User: The target is a bacterial CoA-binding protein: MNPTEYGLIAVVGVSDNASKYGYKIFRDLLKAGYPVKGVNPKGGFVLGNRLYPSLDEIEKRPDLVITVIPPDATVAVIEQCNKLGIKTVWMQPGSESPAALKKAKLYGIKTVTACFMVQKGVW
The starting nanobody is: QVQLQESGGGLVQAGGSLRLSCVASGRITDSYIMVWFRQAPGKERKFVAAILRETPWYAESVKGRFTISRDNAKNTVHLQMNSLKPEDTAVYYCHSYDLDKGKKYWGKGTQVTVSS

Structure prediction before any mutation:
């Protein structure tokens, strides 16, 4: 396993609520040694790591974005990815929408609608 | 501790159907992701289907032909496989991840062989 294979990962939708998938994804990427930053508009801290209010506040541009947010919020993330030059977005099941997929296609952003954690053997 | 046992594999002609079952020895709750993987001879283990709570998702190669379902009351997960093709031939593994405890479980697999 090479945890740097995907570059810097940003998880959009990280919560300090341990029952939420955003928390569990972030926790388990950290435990597996992936370079990962968490994004939540409210900021805060999770597991001793600062949460960034937006993708553009992360000093190093993420190479991969994972969304674990409601589908109606995902379109805005796709727009931010285009602005920042981020070319790959993994939408966790339930985070996708036709509008987000259409926008990503327009911008030349590669999308995967699947659970990153299962597909890559973290889970 | 959860132990997983697959059943329902066998030999079937192309175009046919099989229903795989996976029985867990411990209680499966909504905090468990239930997954089917498959491994053809000489190839890497590949994702087939998964379900978390009520939400399933599938590998593109099986979408529309396979249906994953779970019955928490019976501690079972099923994979209904329709319109089977020879390329579906593989050992099928039941896999579970406990999202609360961070633990993985694997079954021993069941052979599915699809003849032309």
Where do they meet?

Advisor: Numbering each chain sequentially, binder I33 and V35 (CDR1) and framework F47 rest against the target's helical V118. In CDR2, L52 touches target Y21, and W57 covers loop residues P93 and C115. CDR3 gathers around target W123 and reaches K24, R27 and D28. Every structure and outcome here is computed, not measured.

User: What does L52M/D100T do to the nanobody?

Advisor: Predicted binding is weaker. M52 still touches target Y21, but neutral T100 cannot keep the CDR3 aspartate's salt bridge to target K24. That loss may matter, though the replacements are not separated.

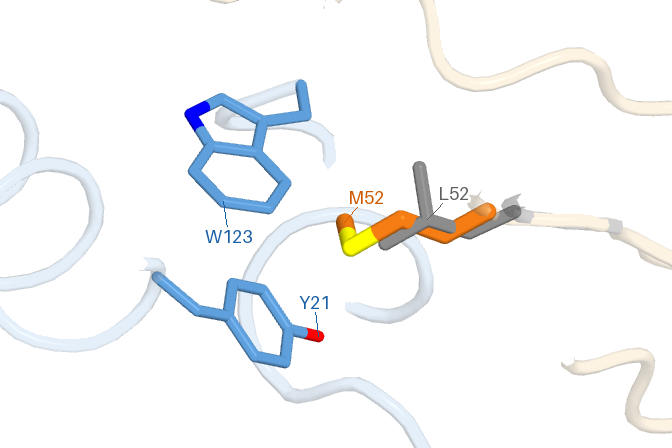
L52M beside target Y21 and W123, with the old side chain gray, the new one orange and target residues blue. Here and below, any dashes link polar atoms that lie close in one sampled model; the text goes by what most predictions agree on, which may be fewer bonds.

User: And Y97E/L99I, in CDR3?

Advisor: This mutant is far less likely to bind, by the model, and has no reliable pose. Y97 hydrogen-bonds to target D28, and both original residues lie against W123. Glutamate plausibly suits neither that acid nor that ring, but I99 could contribute.

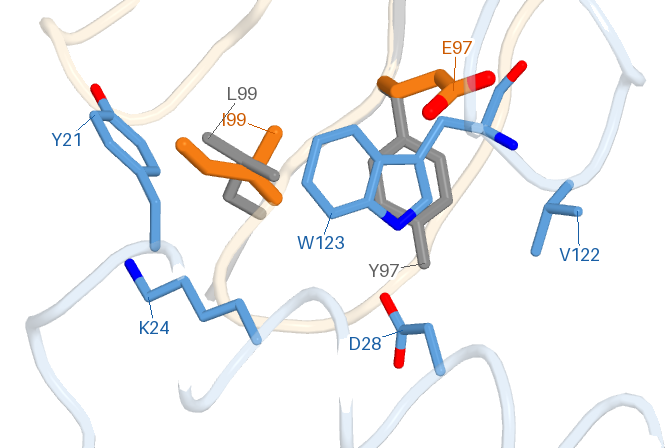
Y97E/L99I overlaid on the earlier pose, near target K24, D28 and W123.

User: What about I33Y/Y97D?

Advisor: It is a much poorer predicted binder, with no dependable placement. Tyrosine may crowd target V118 where I33 fits, and aspartate again puts negative charge near target D28.

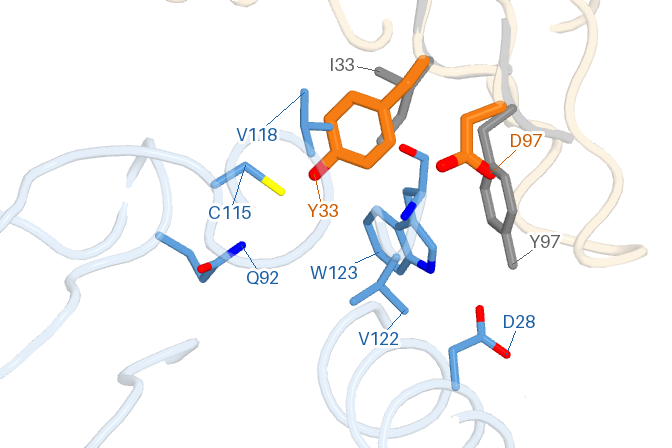
I33Y/Y97D overlaid on the earlier pose, near target D28, V118 and W123.

User: L99E alone?

Advisor: The modelled interaction gets much weaker. E99 keeps leucine's contacts with target K24, R27 and W123, and adds a hydrogen bond to Y21. Contacts alone don't explain this; partly burying a charge may cost more than the bond returns.

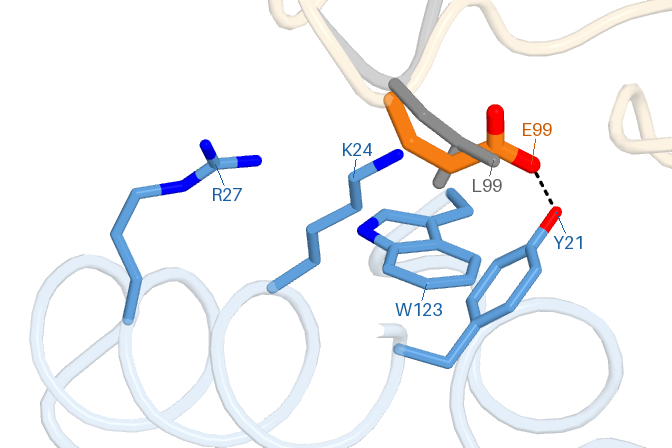
L99E among target Y21, K24, R27 and W123.

User: How does H95Q/D100K fare?

Advisor: It is far inferior by the score, and its pose is uncertain. In CDR3, H95 originally touches target W123 and hydrogen-bonds to its backbone. Lysine at 100 would face target K24 with a like charge, a possible but unisolated cause.

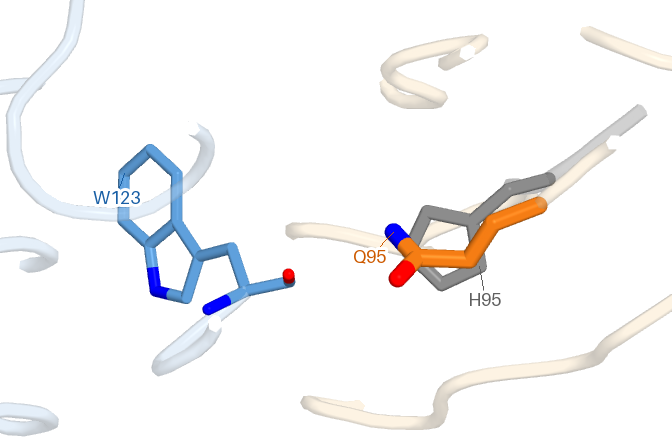
H95Q beside target W123.

User: And D100S?

Advisor: Predicted binding is weaker. Serine only grazes target K24, losing the salt bridge, and binder H95 lets go of target W123. Together with the threonine and lysine mutants, this suggests K24 favors an acidic partner.

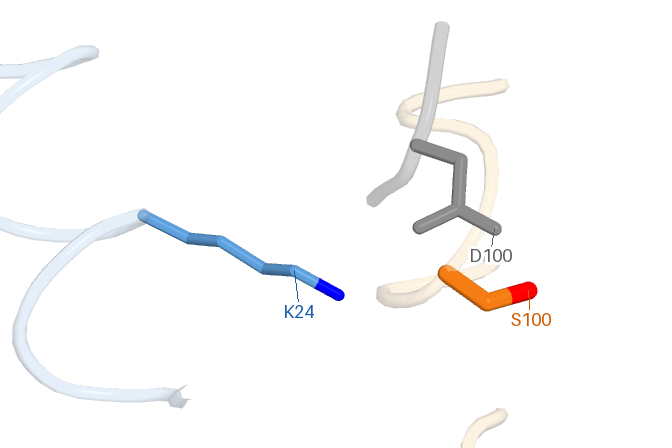
D100S beside target K24.

User: What happens with T55Y/G102E?

Advisor: It is a better predicted binder and becomes the running best. In CDR2, T55 hardly reaches target P93, whereas tyrosine lays its ring over P93 and G94. In CDR3, G102 has no steady contact, whereas glutamate forms salt bridges with target R27 and K31, despite D28 nearby. Binder W57 also gains a hydrogen bond to target Q119, while H95 leaves W123. Either replacement could supply the benefit.

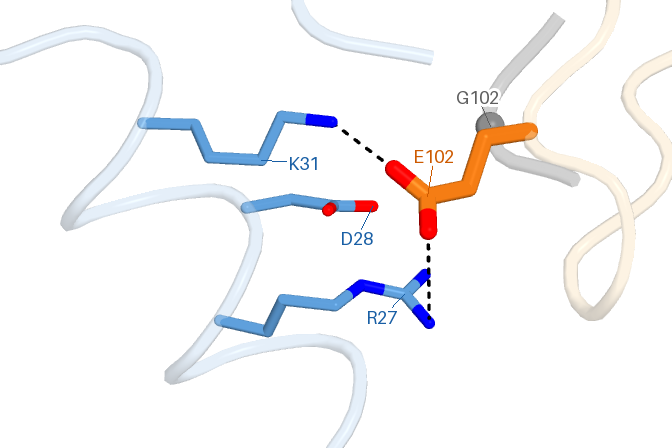
G102E near target R27, D28 and K31.

User: On that background, L52K/L99V?

Advisor: The modelled interaction gets much weaker. K52 still touches target Y21, and V99 retains K24, R27 and W123, so the contacts offer no explanation. Lysine's charge or valine's shorter reach may be responsible.

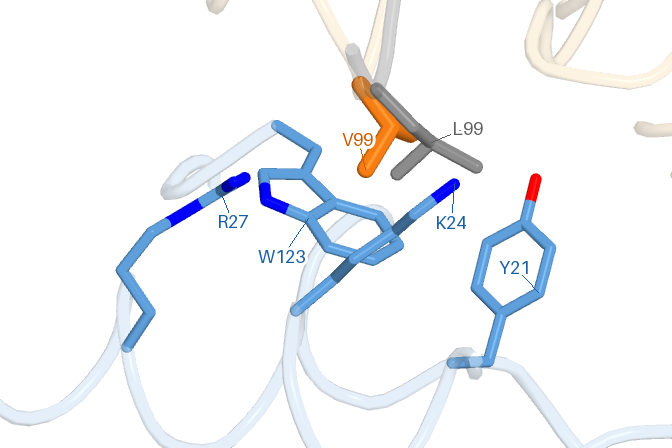
L99V among target Y21, K24, R27 and W123.

User: And W57F/E102D?

Advisor: This mutant is far less likely to bind, by the model. Phenylalanine covers target P93, A114, C115 and V118 as tryptophan does, but lacks the ring NH for bonding to Q119. The shorter D102 keeps target K31 and loses R27. Both losses could count.

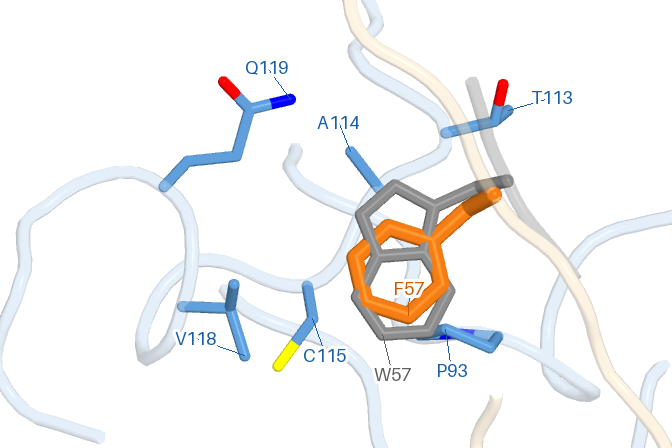
W57F against target P93, A114, C115, V118 and Q119.

User: What does Y97L do?

Advisor: It is superior by the score and is carried forward. Leucine gives up the hydrogen bond to target D28 but stays against W123. A few neighboring contacts also disappear, so the gain has no obvious source; a compact nonpolar side chain may simply fit that ring better.

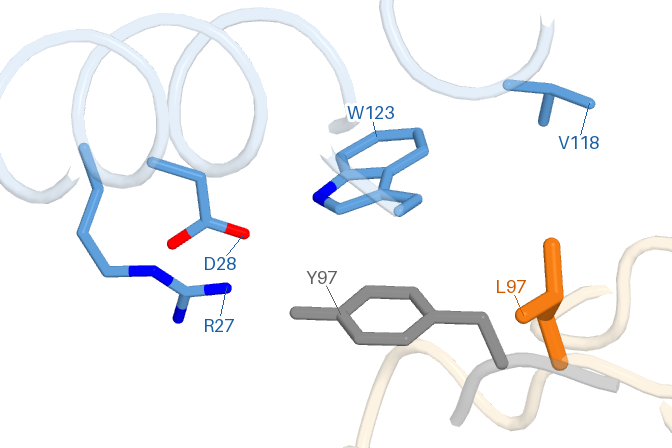
Y97L near target D28, V118 and W123.

User: Then L52Y/L97N?

Advisor: Predicted binding is much weaker than for the running best. Y52 still meets target Y21, and N97 still meets W123. A polar amide may be a poor neighbor for that ring, or tyrosine too bulky at 52; the contacts cannot decide.

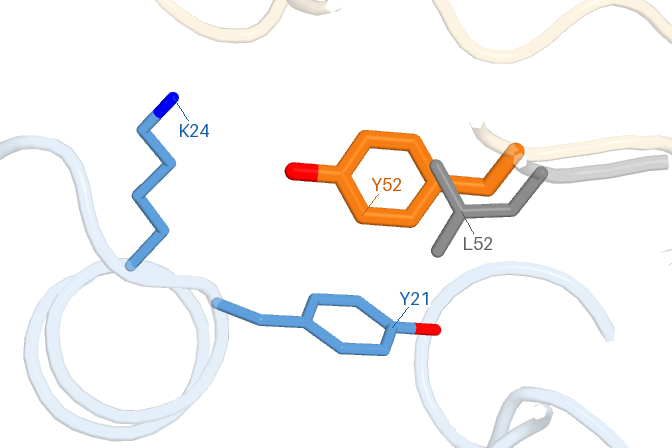
L52Y near target Y21 and K24.

User: How about W57R?

Advisor: It is a far poorer predicted binder, and the model cannot place it confidently. Tryptophan spans the largely nonpolar target patch of P93, A114, C115 and V118, which a flexible, charged arginine probably cannot cover as well.

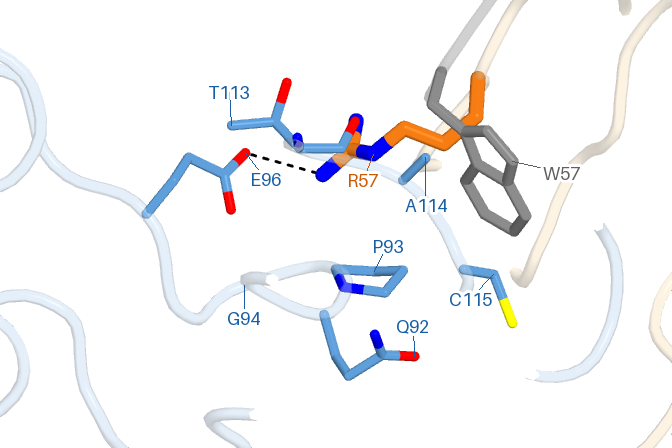
W57R near target P93, A114 and C115.

User: And Y32F/D100E?

Advisor: The modelled interaction gets stronger, making this the running best. Residue 32, in CDR1, has no steady target contact before or after. E100 only brushes target K24, but binder E102 switches its salt bridge from K31 to K24, so that lysine keeps an acidic partner. Binder L99 gains a backbone hydrogen bond to K24, and L52 reaches target P93. This rearrangement may explain the gain, though neither replacement is isolated.

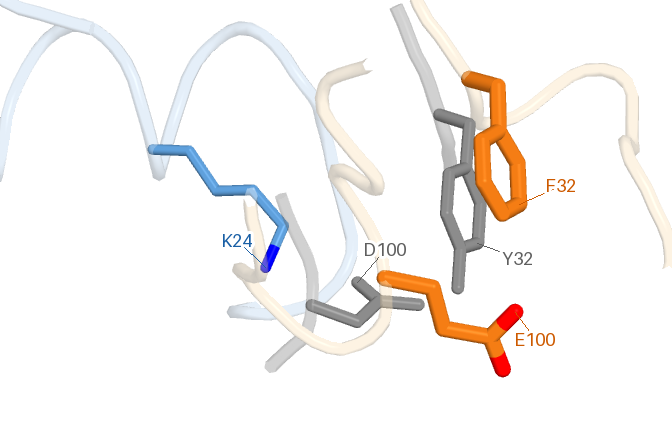
Y32F/D100E, with target K24 shown.

User: What does L52N do?

Advisor: It is inferior by the score. Asparagine adds a hydrogen bond to target Y21 but loses P93, and binder E102 and L99 lose their bonds to target K24. Leucine's nonpolar fit seems worth more than the new bond.

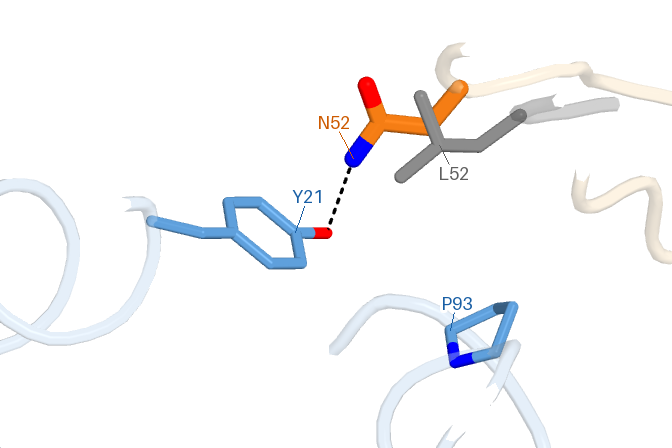
L52N near target Y21 and P93.

User: And I33V/L52N?

Advisor: Predicted binding is much weaker. N52 again trades target P93 for a bond to Y21. I33 sits against target V118 and W123, while the smaller valine merely skims V118 and Y21. As L52N alone costs less, shortening residue 33 probably adds to the loss.

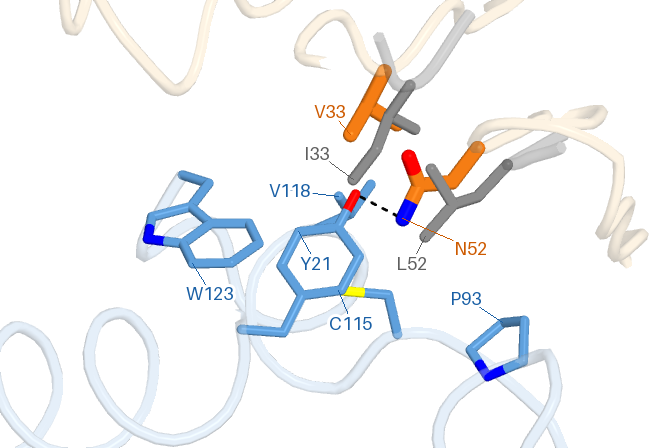
I33V/L52N near target Y21, P93, V118 and W123.

User: What about I33T/W57G?

Advisor: It is much less likely to bind, by the model, and no trustworthy pose emerges. Threonine is smaller and more polar than isoleucine, and glycine removes tryptophan's ring entirely, so both probably strip cover from around target V118.

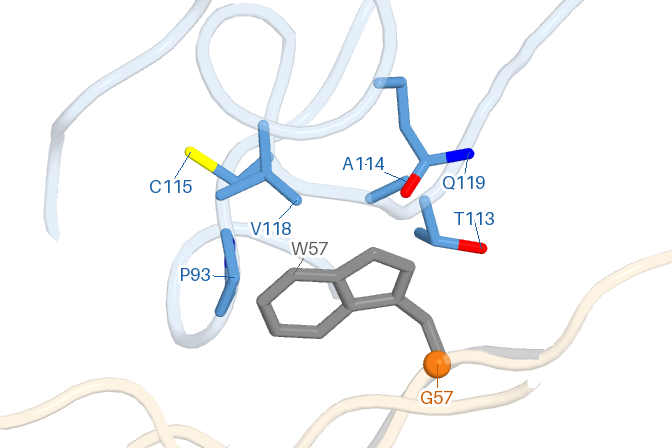
I33T/W57G overlaid on the earlier pose, showing position 57 near target P93, C115, V118 and Q119.

User: Which design is best overall?

Advisor: The one carrying Y32F/T55Y/Y97L/D100E/G102E, a far better predicted binder than the start, with a confidently modelled interface.
Its sequence is: QVQLQESGGGLVQAGGSLRLSCVASGRITDSFIMVWFRQAPGKERKFVAAILREYPWYAESVKGRFTISRDNAKNTVHLQMNSLKPEDTAVYYCHSLDLEKEKKYWGKGTQVTVSS

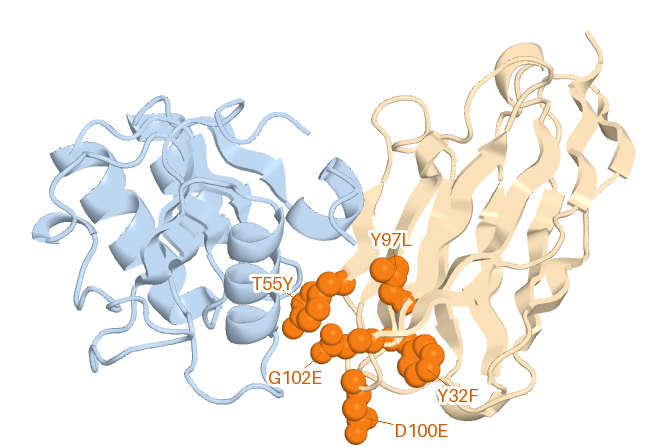
The final complex, target pale blue and binder pale orange, with side chains that differ from the start as orange spheres.

User: What does this target want from a binder?

Advisor: The predictions favor nonpolar cover with acid at its edge. Binder W57 spans target P93, A114, C115 and V118 and bonds to Q119, while I33 and F47 also meet V118. Binder L52 fits against target Y21 and P93, and Y55 covers P93 and G94. Target W123 suits leucines at binder 97 and 99, and binder E102 pairs with target K24 and R27. Some of these preferences rest on paired replacements and are less certain.

The predictions disfavor shrinking binder 33 or 57, putting charged or small polar side chains at 52, 57, 97 or 99, and leaving target K24 without an acidic partner. An extra hydrogen bond to target Y21 does not make up for losing a well-fitted leucine.